Target, a BrnT family toxin from Synechococcales: MQDLEFEWDERKSNQVFEERCFDFGFAAEAFLDPQAVHPPGSRSYVGEDRFRLYGQARGRLLIVVYTRREGRIRIITAWKANSRDVQTHARWILAEGNIKPGLDPL

Starting nanobody binder, numbered sequentially along its chain: QVQLVESGGGLVRTGGSLRLSCAASGSLSSGDYFKWYRQAPGLQREWIATILGRSFVEYASSVEGRFTGSRENEETVYLYLNNLEPEDTAVYYCEVVINRVGLSYWGQGTQVTVSS

In silico complex, binder last:
């Protein structure tokens, strides 16, 4: 993995900090998790695809919604994993080494 | 680095069928997934399907029931286009997303033309 360059809307980061007790600087650390996975998110938005990272930052599993712009990662929002997010993370980690493809338990 | 090649496009009559294929030139894993898109002249690219596994596929409502995606192996996917109509005329693109790193690669597309 090459050097990662991040950007975000600072007001949105501050809002997340006040609501969720972490900011986007903290969320960016999840991109360095060697167990991170990037499963498909919801439907594409008009004009730009968004991705979801499932990765740990300092022992806390986060979901980070981002786009890629001109070689930079633009963080849109992030939250702590709920129980479904934990299951998604586990399923997509398992998909890497399994002869069965894709989503659901392999 | 991964290169994708789409193929299988062509000219077909209304009501006809085609099979598109997308082949990757590098090693992939089963956790890497493919998406199909299409782009008609003058329109924005439209997501059509995401192929998550051998038979697990999500479809856009515009094509559900008519198009079927499948994955033959880690590097090759198909899109079966059935009951084609002139509005399905477009360049069809595939994209592969590398699950572990969140990068994607695109093919150059294959033209599908549906005549009346």
């Amino acid at each position: 993995m090459q050097d990662l360059e991040f950007e975000w809307d600072e007001r949105k980061s501050n809002q997340v900090f006040e609501e969720r007790c972490f900011d986007f600087g903290f969320a960016a650390e999840a991109f360095l998790d060697p167990q991170a996975v990037h499963p498909p998110g919801s439907r594409s938005y008009v004009g730009e695809d968004r991705f979801r990272l499932y990765g740990q930052a300092r022992g806390r599993l986060l979901i980070v919604v981002y786009t890629r712009r001109e070689g930079r990662i633009r963080i849109i929002t992030a939250w702590k994993a709920n129980s479904r997010d934990v299951q998604t993370h586990a399923r997509w980690i398992l998909a890497e080494g399994n002869i069965k493809p894709g989503l659901d338990p392999l | 680095q991964v290169q994708l090649v789409e193929s299988g496009g062509g000219l077909v009559r209304t009501g006809g069928s085609l099979r598109l294929s997308c082949a990757a030139s590098g090693s992939l894993s089963s956790g890497d997934y493919f998406k199909w898109y299409r782009q008609a002249p003058g329109l924005q690219r439209e997501w059509i399907a995401t192929i998550l596994g051998r038979s697990f596929v999500e479809y856009a409502s515009s094509v559900e029931g008519r198009f079927t995606g499948s994955r033959e192996n880690e590097e090759t996917v198909y899109l079966y286009l059935n009951n084609l109509e002139p509005e399905d005329t477009a360049v069809y693109y595939c994209e592969v997303v590398i699950n572990r790193v969140g990068l994607s690669y695109w093919g150059q597309g294959t033209q599908v033309t549906v005549s009346s």

All structures and binding outcomes described here were computed, and none was measured in an experiment.

## Step 1: G53H

The CDR2 mutation G53H lowered predicted affinity relative to the starting design, which served as the reference. Binder G53 had made no consistent contact with the target, and the variant could not be placed reliably, so the contacts offered no explanation.

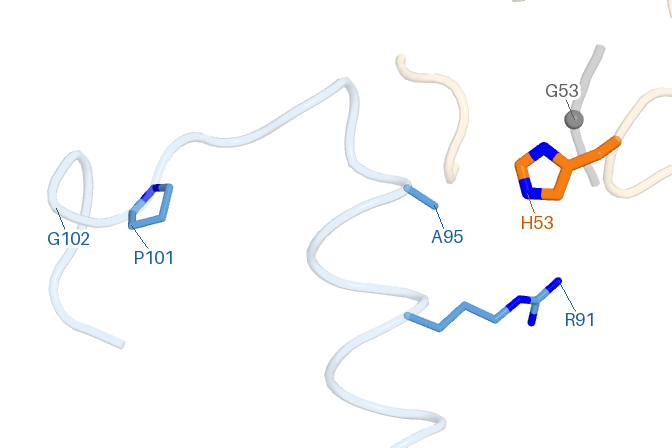
G53H near target R91 and A95, with old side chains in gray, new ones in orange and target residues in blue. These views use one predicted model apiece and draw its polar contacts as dashes; some don't hold up in repeat predictions, and the text doesn't count them.

## Step 2: G31A, Y33R, L103F

With G31A, Y33R and L103F, the binder came out behind in the prediction. In the reference, CDR1 residue G31 formed a backbone hydrogen bond with target A95, while Y33 hydrogen-bonded to the target's H38 backbone and lay against its P39, P40 and W92. Arginine may have suited that nonpolar patch poorly, but the variant's pose was uncertain and no mutation was isolated.

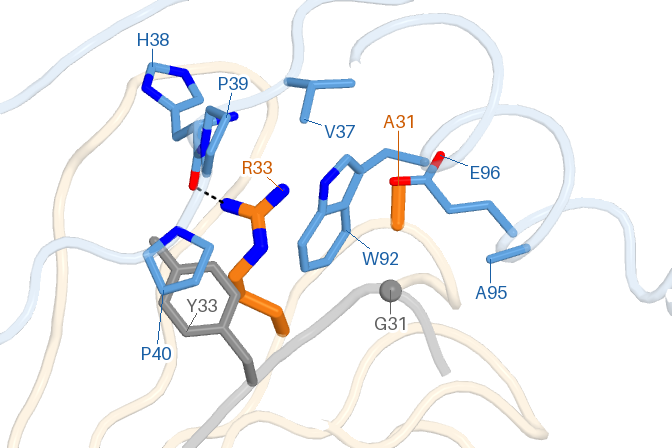
Y33R and G31A with target H38, P39, P40, W92 and A95.

## Step 3: Y33F, R100L, L103Y

Combining Y33F, R100L and L103Y gave a poorer predicted binder. Phenylalanine kept the ring at binder position 33 but lacked the hydroxyl, and leucine could not supply a side-chain hydrogen bond like the one CDR3 residue R100 had made to the target's P34 backbone. Either loss might have mattered, although no dependable pose emerged.

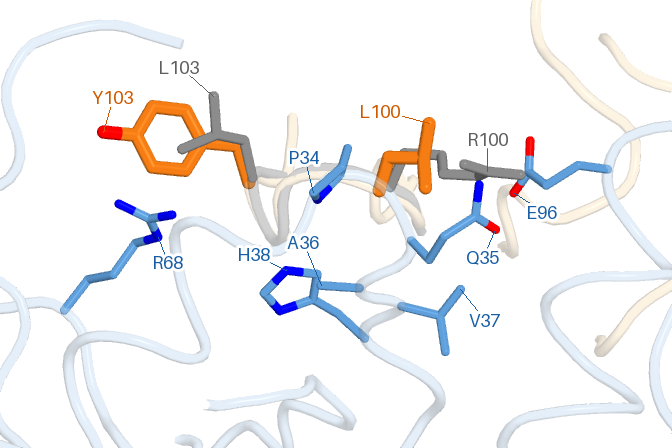
R100L and L103Y, overlaid on the reference pose, with target P34, R68 and E96.

## Step 4: G102Y

Predicted affinity decreased with G102Y in CDR3. The binder's glycine had hydrogen-bonded through its backbone to target R68. A bulky ring may have crowded this approach or altered the loop's shape, though the variant's placement was too uncertain to tell.

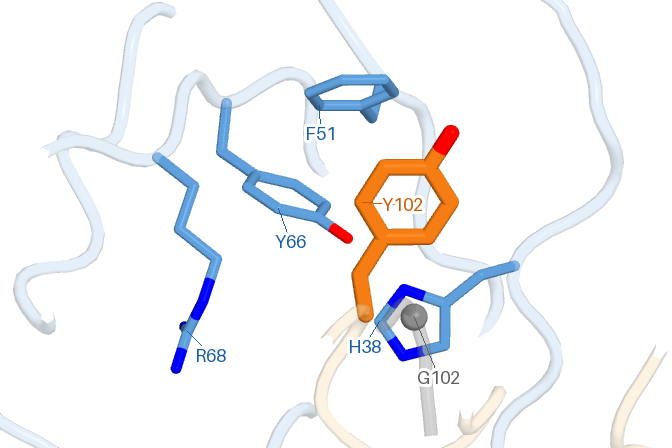
G102Y with target H38, F51, Y66 and R68.

## Step 5: S29H, F56Y, N99I

The modelled interface deteriorated with S29H, F56Y and N99I. Binder S29 and N99 had both hydrogen-bonded to target E96, and N99 also bonded to the target's H38 backbone and touched its V37 and W92. Isoleucine offered no polar side chain for this network, a plausible cost that remained unconfirmed with three mutations and no trustworthy pose.

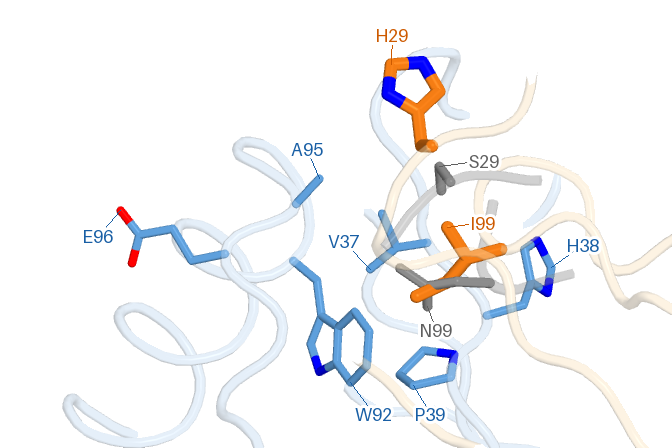
N99I and S29H with target V37, H38, W92 and E96.

## Step 6: S30F, N99M, G102Y

S30F, N99M and G102Y together fell behind the reference in the prediction. Binder S30 had hydrogen-bonded to the backbone of target A95 and N98, and both it and N99 lost their polar groups. The pose was unresolved, and since G102Y had been unfavorable alone, little could be concluded about the other two.

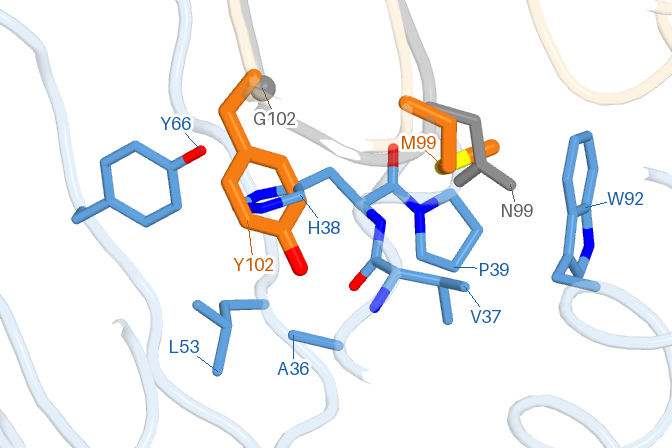
N99M and G102Y, overlaid on the reference pose, with target V37, H38, Y66 and W92.

## Step 7: S29D, L52F, G102W

The variant carrying S29D, L52F and G102W was a poorer predicted binder. Aspartate put a negative charge where binder S29 had bonded to the acidic target E96, and phenylalanine added bulk where L52 met target P40 and W92. Repulsion and crowding were both conceivable, but no reliable complex was obtained.

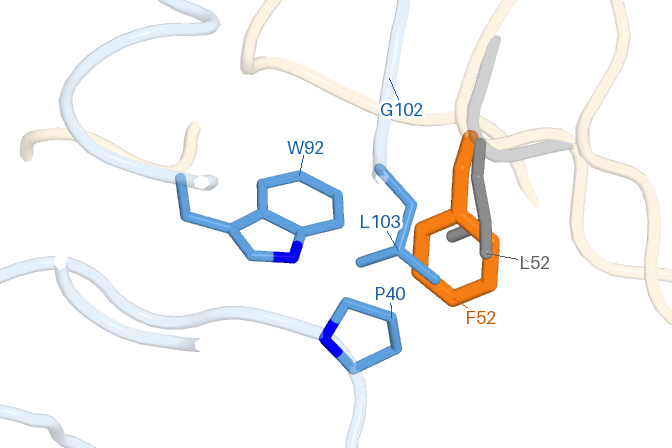
L52F, overlaid on the reference pose, with target P40 and W92.

## Step 8: S30I, L52G, R54K

Predicted affinity increased greatly with S30I, L52G and R54K, and this variant became the reference. Binder I30 traded the serine's hydrogen bonds for nonpolar contact with target A95. G52 only grazed target W92, and K54, like the arginine before it, had no persistent partner.

The pose shifted, and binder F56 came to rest against target W92. Binder N99 lost contact with that tryptophan, and framework Y37 lost its hydrogen bond to target D49. Removing the leucine may have made room for the F56 ring, but the mutations were not tested separately.

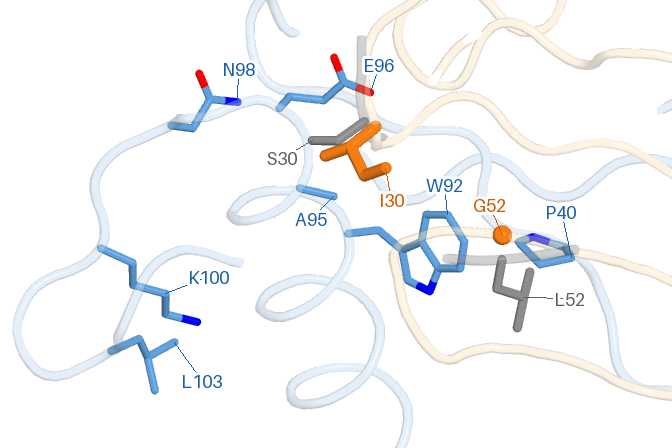
S30I and L52G with target P40, W92, A95 and N98.

## Step 9: F56W

F56W in CDR2 sharply reduced predicted affinity. The binder's phenylalanine had been nestled against target P40 and W92. The larger indole perhaps did not fit there, although the variant yielded no credible pose in which to check.

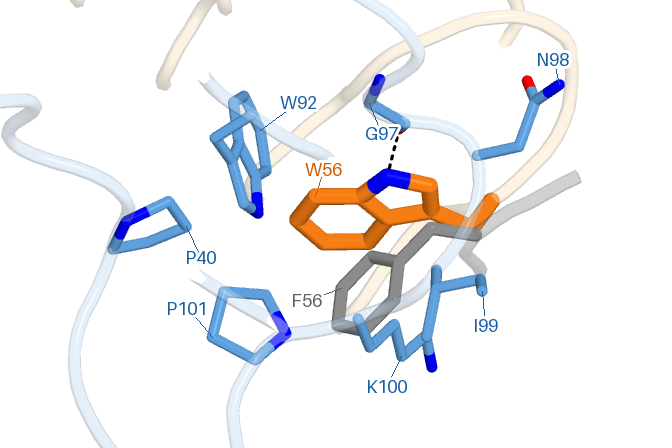
F56W with target P40, W92 and I99.

## Step 10: Y33H, G52S, L103M

Y33H, G52S and L103M came out behind in the prediction. Binder H33 still touched target P39 and P40, but lacked the tyrosine's contacts with target H38 and W92 and its hydrogen bonds to the target backbone. Binder S52 reached target P40, while M103 only brushed target R68, against which the leucine had lain.

Binder Y37 regained its bond to target D49. However, binder T50 and F56 parted from target P40 and W92, respectively, and V101 lost its backbone bond to target R68. Weaker coverage of W92 was one plausible cause of the decline.

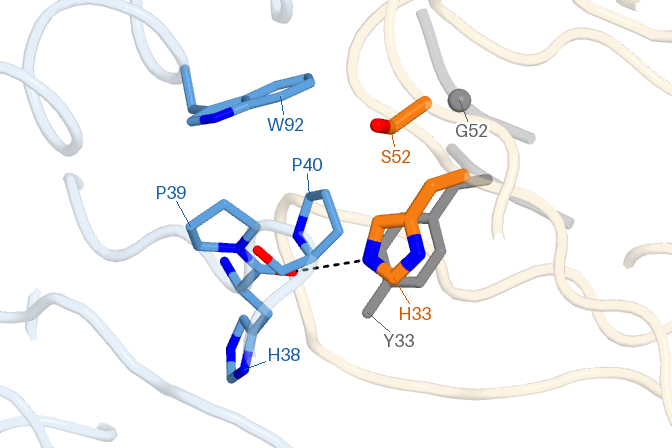
Y33H and G52S with target H38, P39, P40 and W92.

## Step 11: Y59L, R100Y, G102V

The modelled interface deteriorated markedly with Y59L, R100Y and G102V. Binder Y59 had no regular partner, whereas R100 engaged target P34 and E96, and G102 bonded to target R68. The CDR3 mutations were thus the likelier causes, but the variant's position on the target was uncertain.

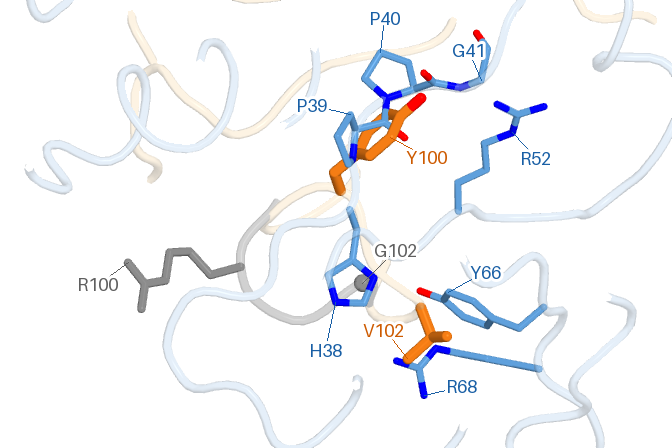
R100Y and G102V, overlaid on the reference pose, with target H38, Y66 and R68.

## Step 12: V101A

V101A made a much poorer predicted binder, with no well-defined pose. This CDR3 valine had bonded to target R68 through its backbone, which alanine could also do, so the contacts did not explain the result. The branched side chain may have helped shape the loop.

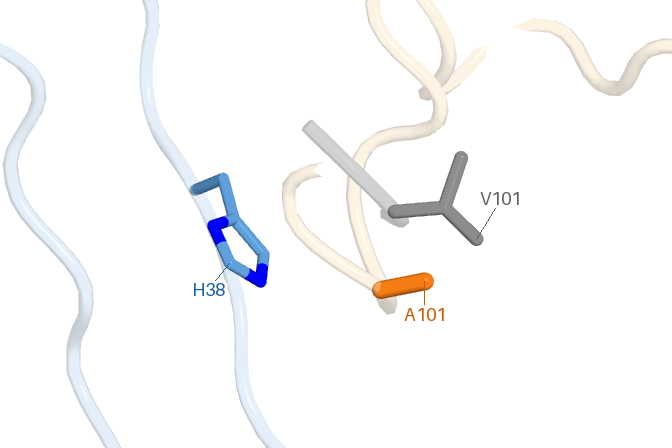
V101A beside target H38.

## Step 13: G31S, D32T, G102A

G31S, D32T and G102A left the binder far behind in the prediction. D32T removed a negative charge close to target E96, which might have been expected to help. The other mutations replaced binder glycines, one skimming target W92, A95 and E96 and the other bonded to target R68. Lost backbone freedom could have outweighed any benefit, though the pose was unreliable.

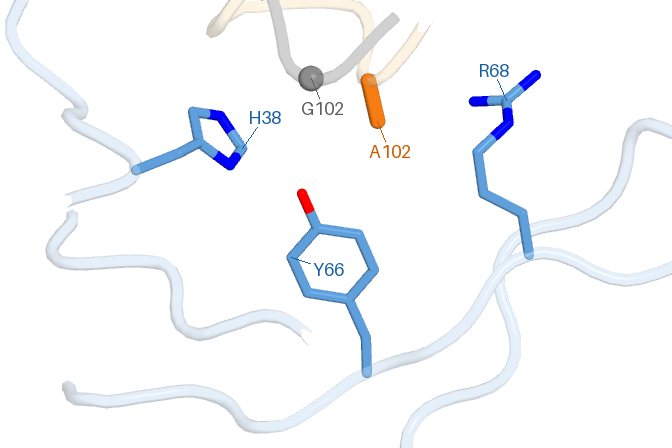
G102A with target H38, Y66 and R68.

## Step 14: T50F, G53A, Y59F

Predicted affinity dropped steeply with T50F, G53A and Y59F in CDR2. Binder T50 had sat against target P40, G53 had lightly touched target W92, and Y59 had no lasting contact. Added bulk beside P40 and W92 may have been responsible, but no convincing pose was available to show it.

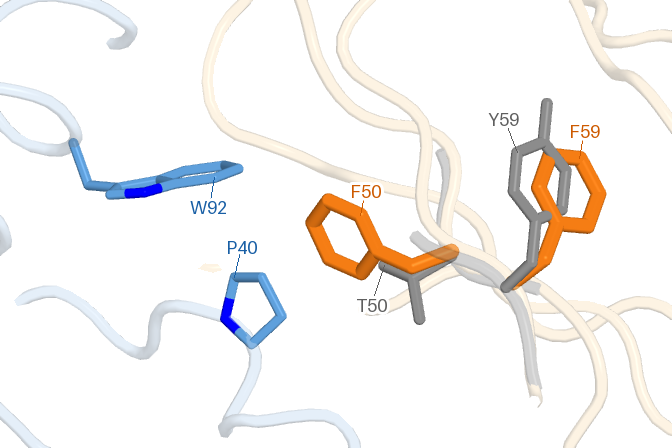
T50F and Y59F, overlaid on the reference pose, with target P40 and W92.

## Step 15: I30G

The modelled interface improved greatly with I30G, which was carried forward into a new reference. Binder position 30 gave up its contact with target A95 and formed a backbone-to-backbone hydrogen bond with target G97. Binder G31 recovered its backbone bond to target A95, S29 settled against target E96, and framework R71 met target I99.

Glycine probably let CDR1 lie closer to the end of the target's helix and the loop that follows it. Isoleucine had therefore not been needed to preserve the gain from step 8.

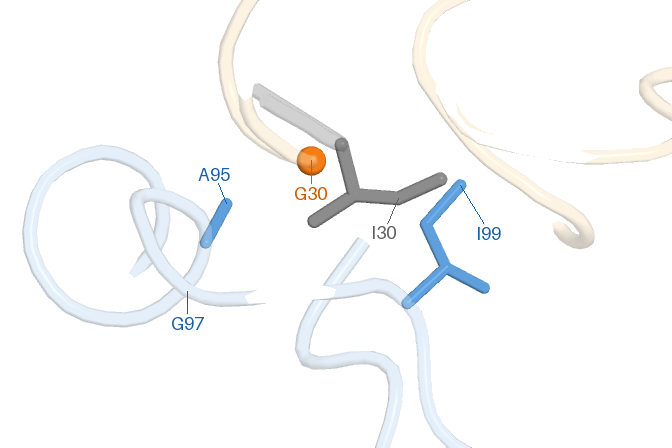
I30G with target A95, G97 and I99.

## Step 16: S29N, S55D, E58Q

With S29N, S55D and E58Q, predicted affinity decreased substantially. Binder N29 still touched target E96 but lacked the serine's hydrogen bond. Binder position 55 exchanged glancing contacts with target D104 and L106 for one with target R91. Binder Q58 gained a bond to the target's S42 backbone, and D32 no longer lay near target E96. These apparent benefits did not compensate, perhaps because the S29 bond mattered more.

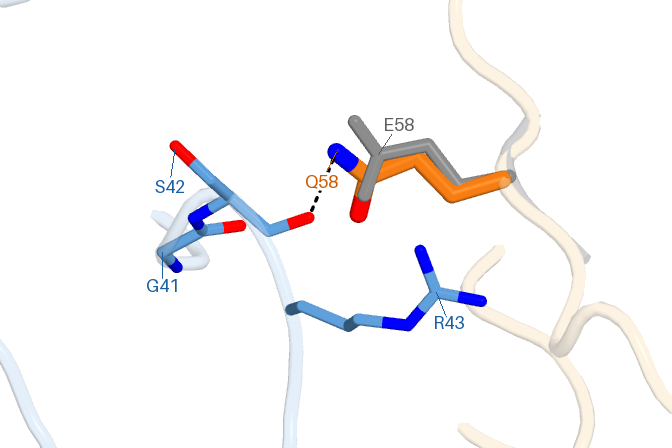
E58Q with target G41, S42 and R43.

## Step 17: G30V, G53H, L103F

G30V, G53H and L103F produced a far poorer predicted binder. Binder V30 lost the backbone bond to target G97 and scarcely reached target A95. Binder H53 lay against target R91, W92 and A95, and F103 kept the contact with target R68.

Binder V101 and G102 gained backbone bonds to target H38 and Y66, respectively, but S29 loosened against target E96, and R71 and E74 lost interactions with target I99. The pattern suggested a reversal of step 15, although G53H had also been unfavorable alone.

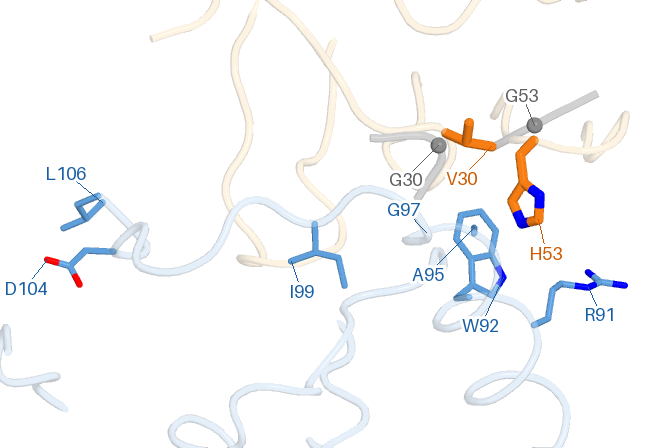
G53H and G30V with target R91, W92, A95, G97 and I99.

## Step 18: Y33K

Y33K came out far behind in the prediction and could not be positioned with confidence. The binder's tyrosine had covered target H38, P39, P40 and W92 while hydrogen-bonding to the backbone of the first two. A flexible, charged lysine presumably could not replace that combination of a flat ring and a hydroxyl.

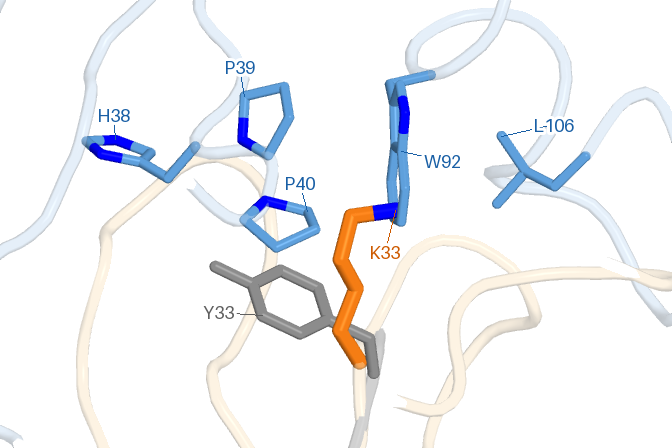
Y33K, overlaid on the reference pose, with target H38, P39, P40 and W92.

## Step 19: G102W

G102W caused a large decrease in predicted affinity and left the pose undetermined. As in step 4, an aromatic residue replaced the binder glycine whose backbone bonded to target R68. Every variant altered here had fared worse, consistent with a need for glycine's small size or flexibility.

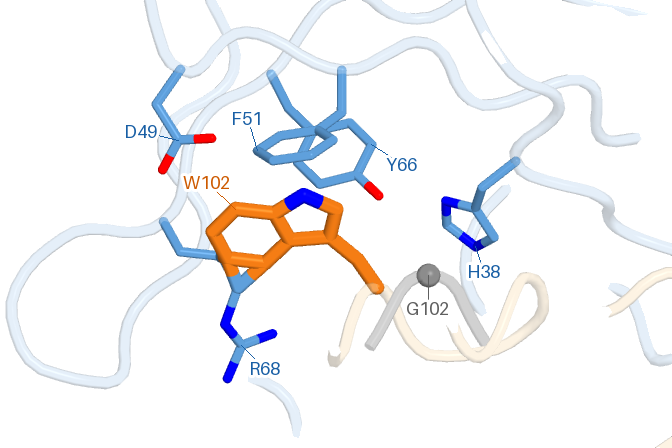
G102W with target H38, F51, Y66 and R68.

## Final design and preferences of the target

The best design was that of step 15, which differed from the start by S30G, L52G and R54K. It was a far better predicted binder and had a confidently modelled interface.

Final sequence: QVQLVESGGGLVRTGGSLRLSCAASGSLSGGDYFKWYRQAPGLQREWIATIGGKSFVEYASSVEGRFTGSRENEETVYLYLNNLEPEDTAVYYCEVVINRVGLSYWGQGTQVTVSS

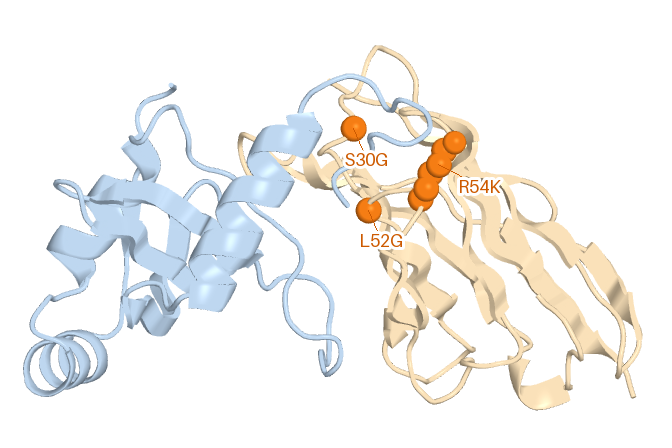
The final complex, with the target in pale blue, the binder in pale orange and the mutated positions as orange spheres.

At the target's P39, P40 and W92 patch, the predictions favored binder tyrosine at 33 and phenylalanine at 56, with threonine at 50 and glycines at 52 and 53. Along target A95 to G97, they favored close backbone pairing through binder glycines at 30 and 31, with S29 bonded to target E96.

In CDR3, the favored design kept a polar N99 linking target H38, W92 and E96, R100 beside target E96, and V101, G102 and L103 against target R68. At the periphery, binder K54, R71 and E74 touched target I99, and R45 formed a salt bridge with target E48, although the importance of these contacts was not tested separately.

Single mutations argued against lysine at binder position 33, histidine at 53, tryptophan at 56, alanine at 101, and tyrosine or tryptophan at 102. The other preferences, apart from glycine over isoleucine at 30, rested on combined mutations and were less certain. Overall, the predictions favored retaining the aromatic and polar anchors and avoiding bulk where the binder's loops approached the target closely.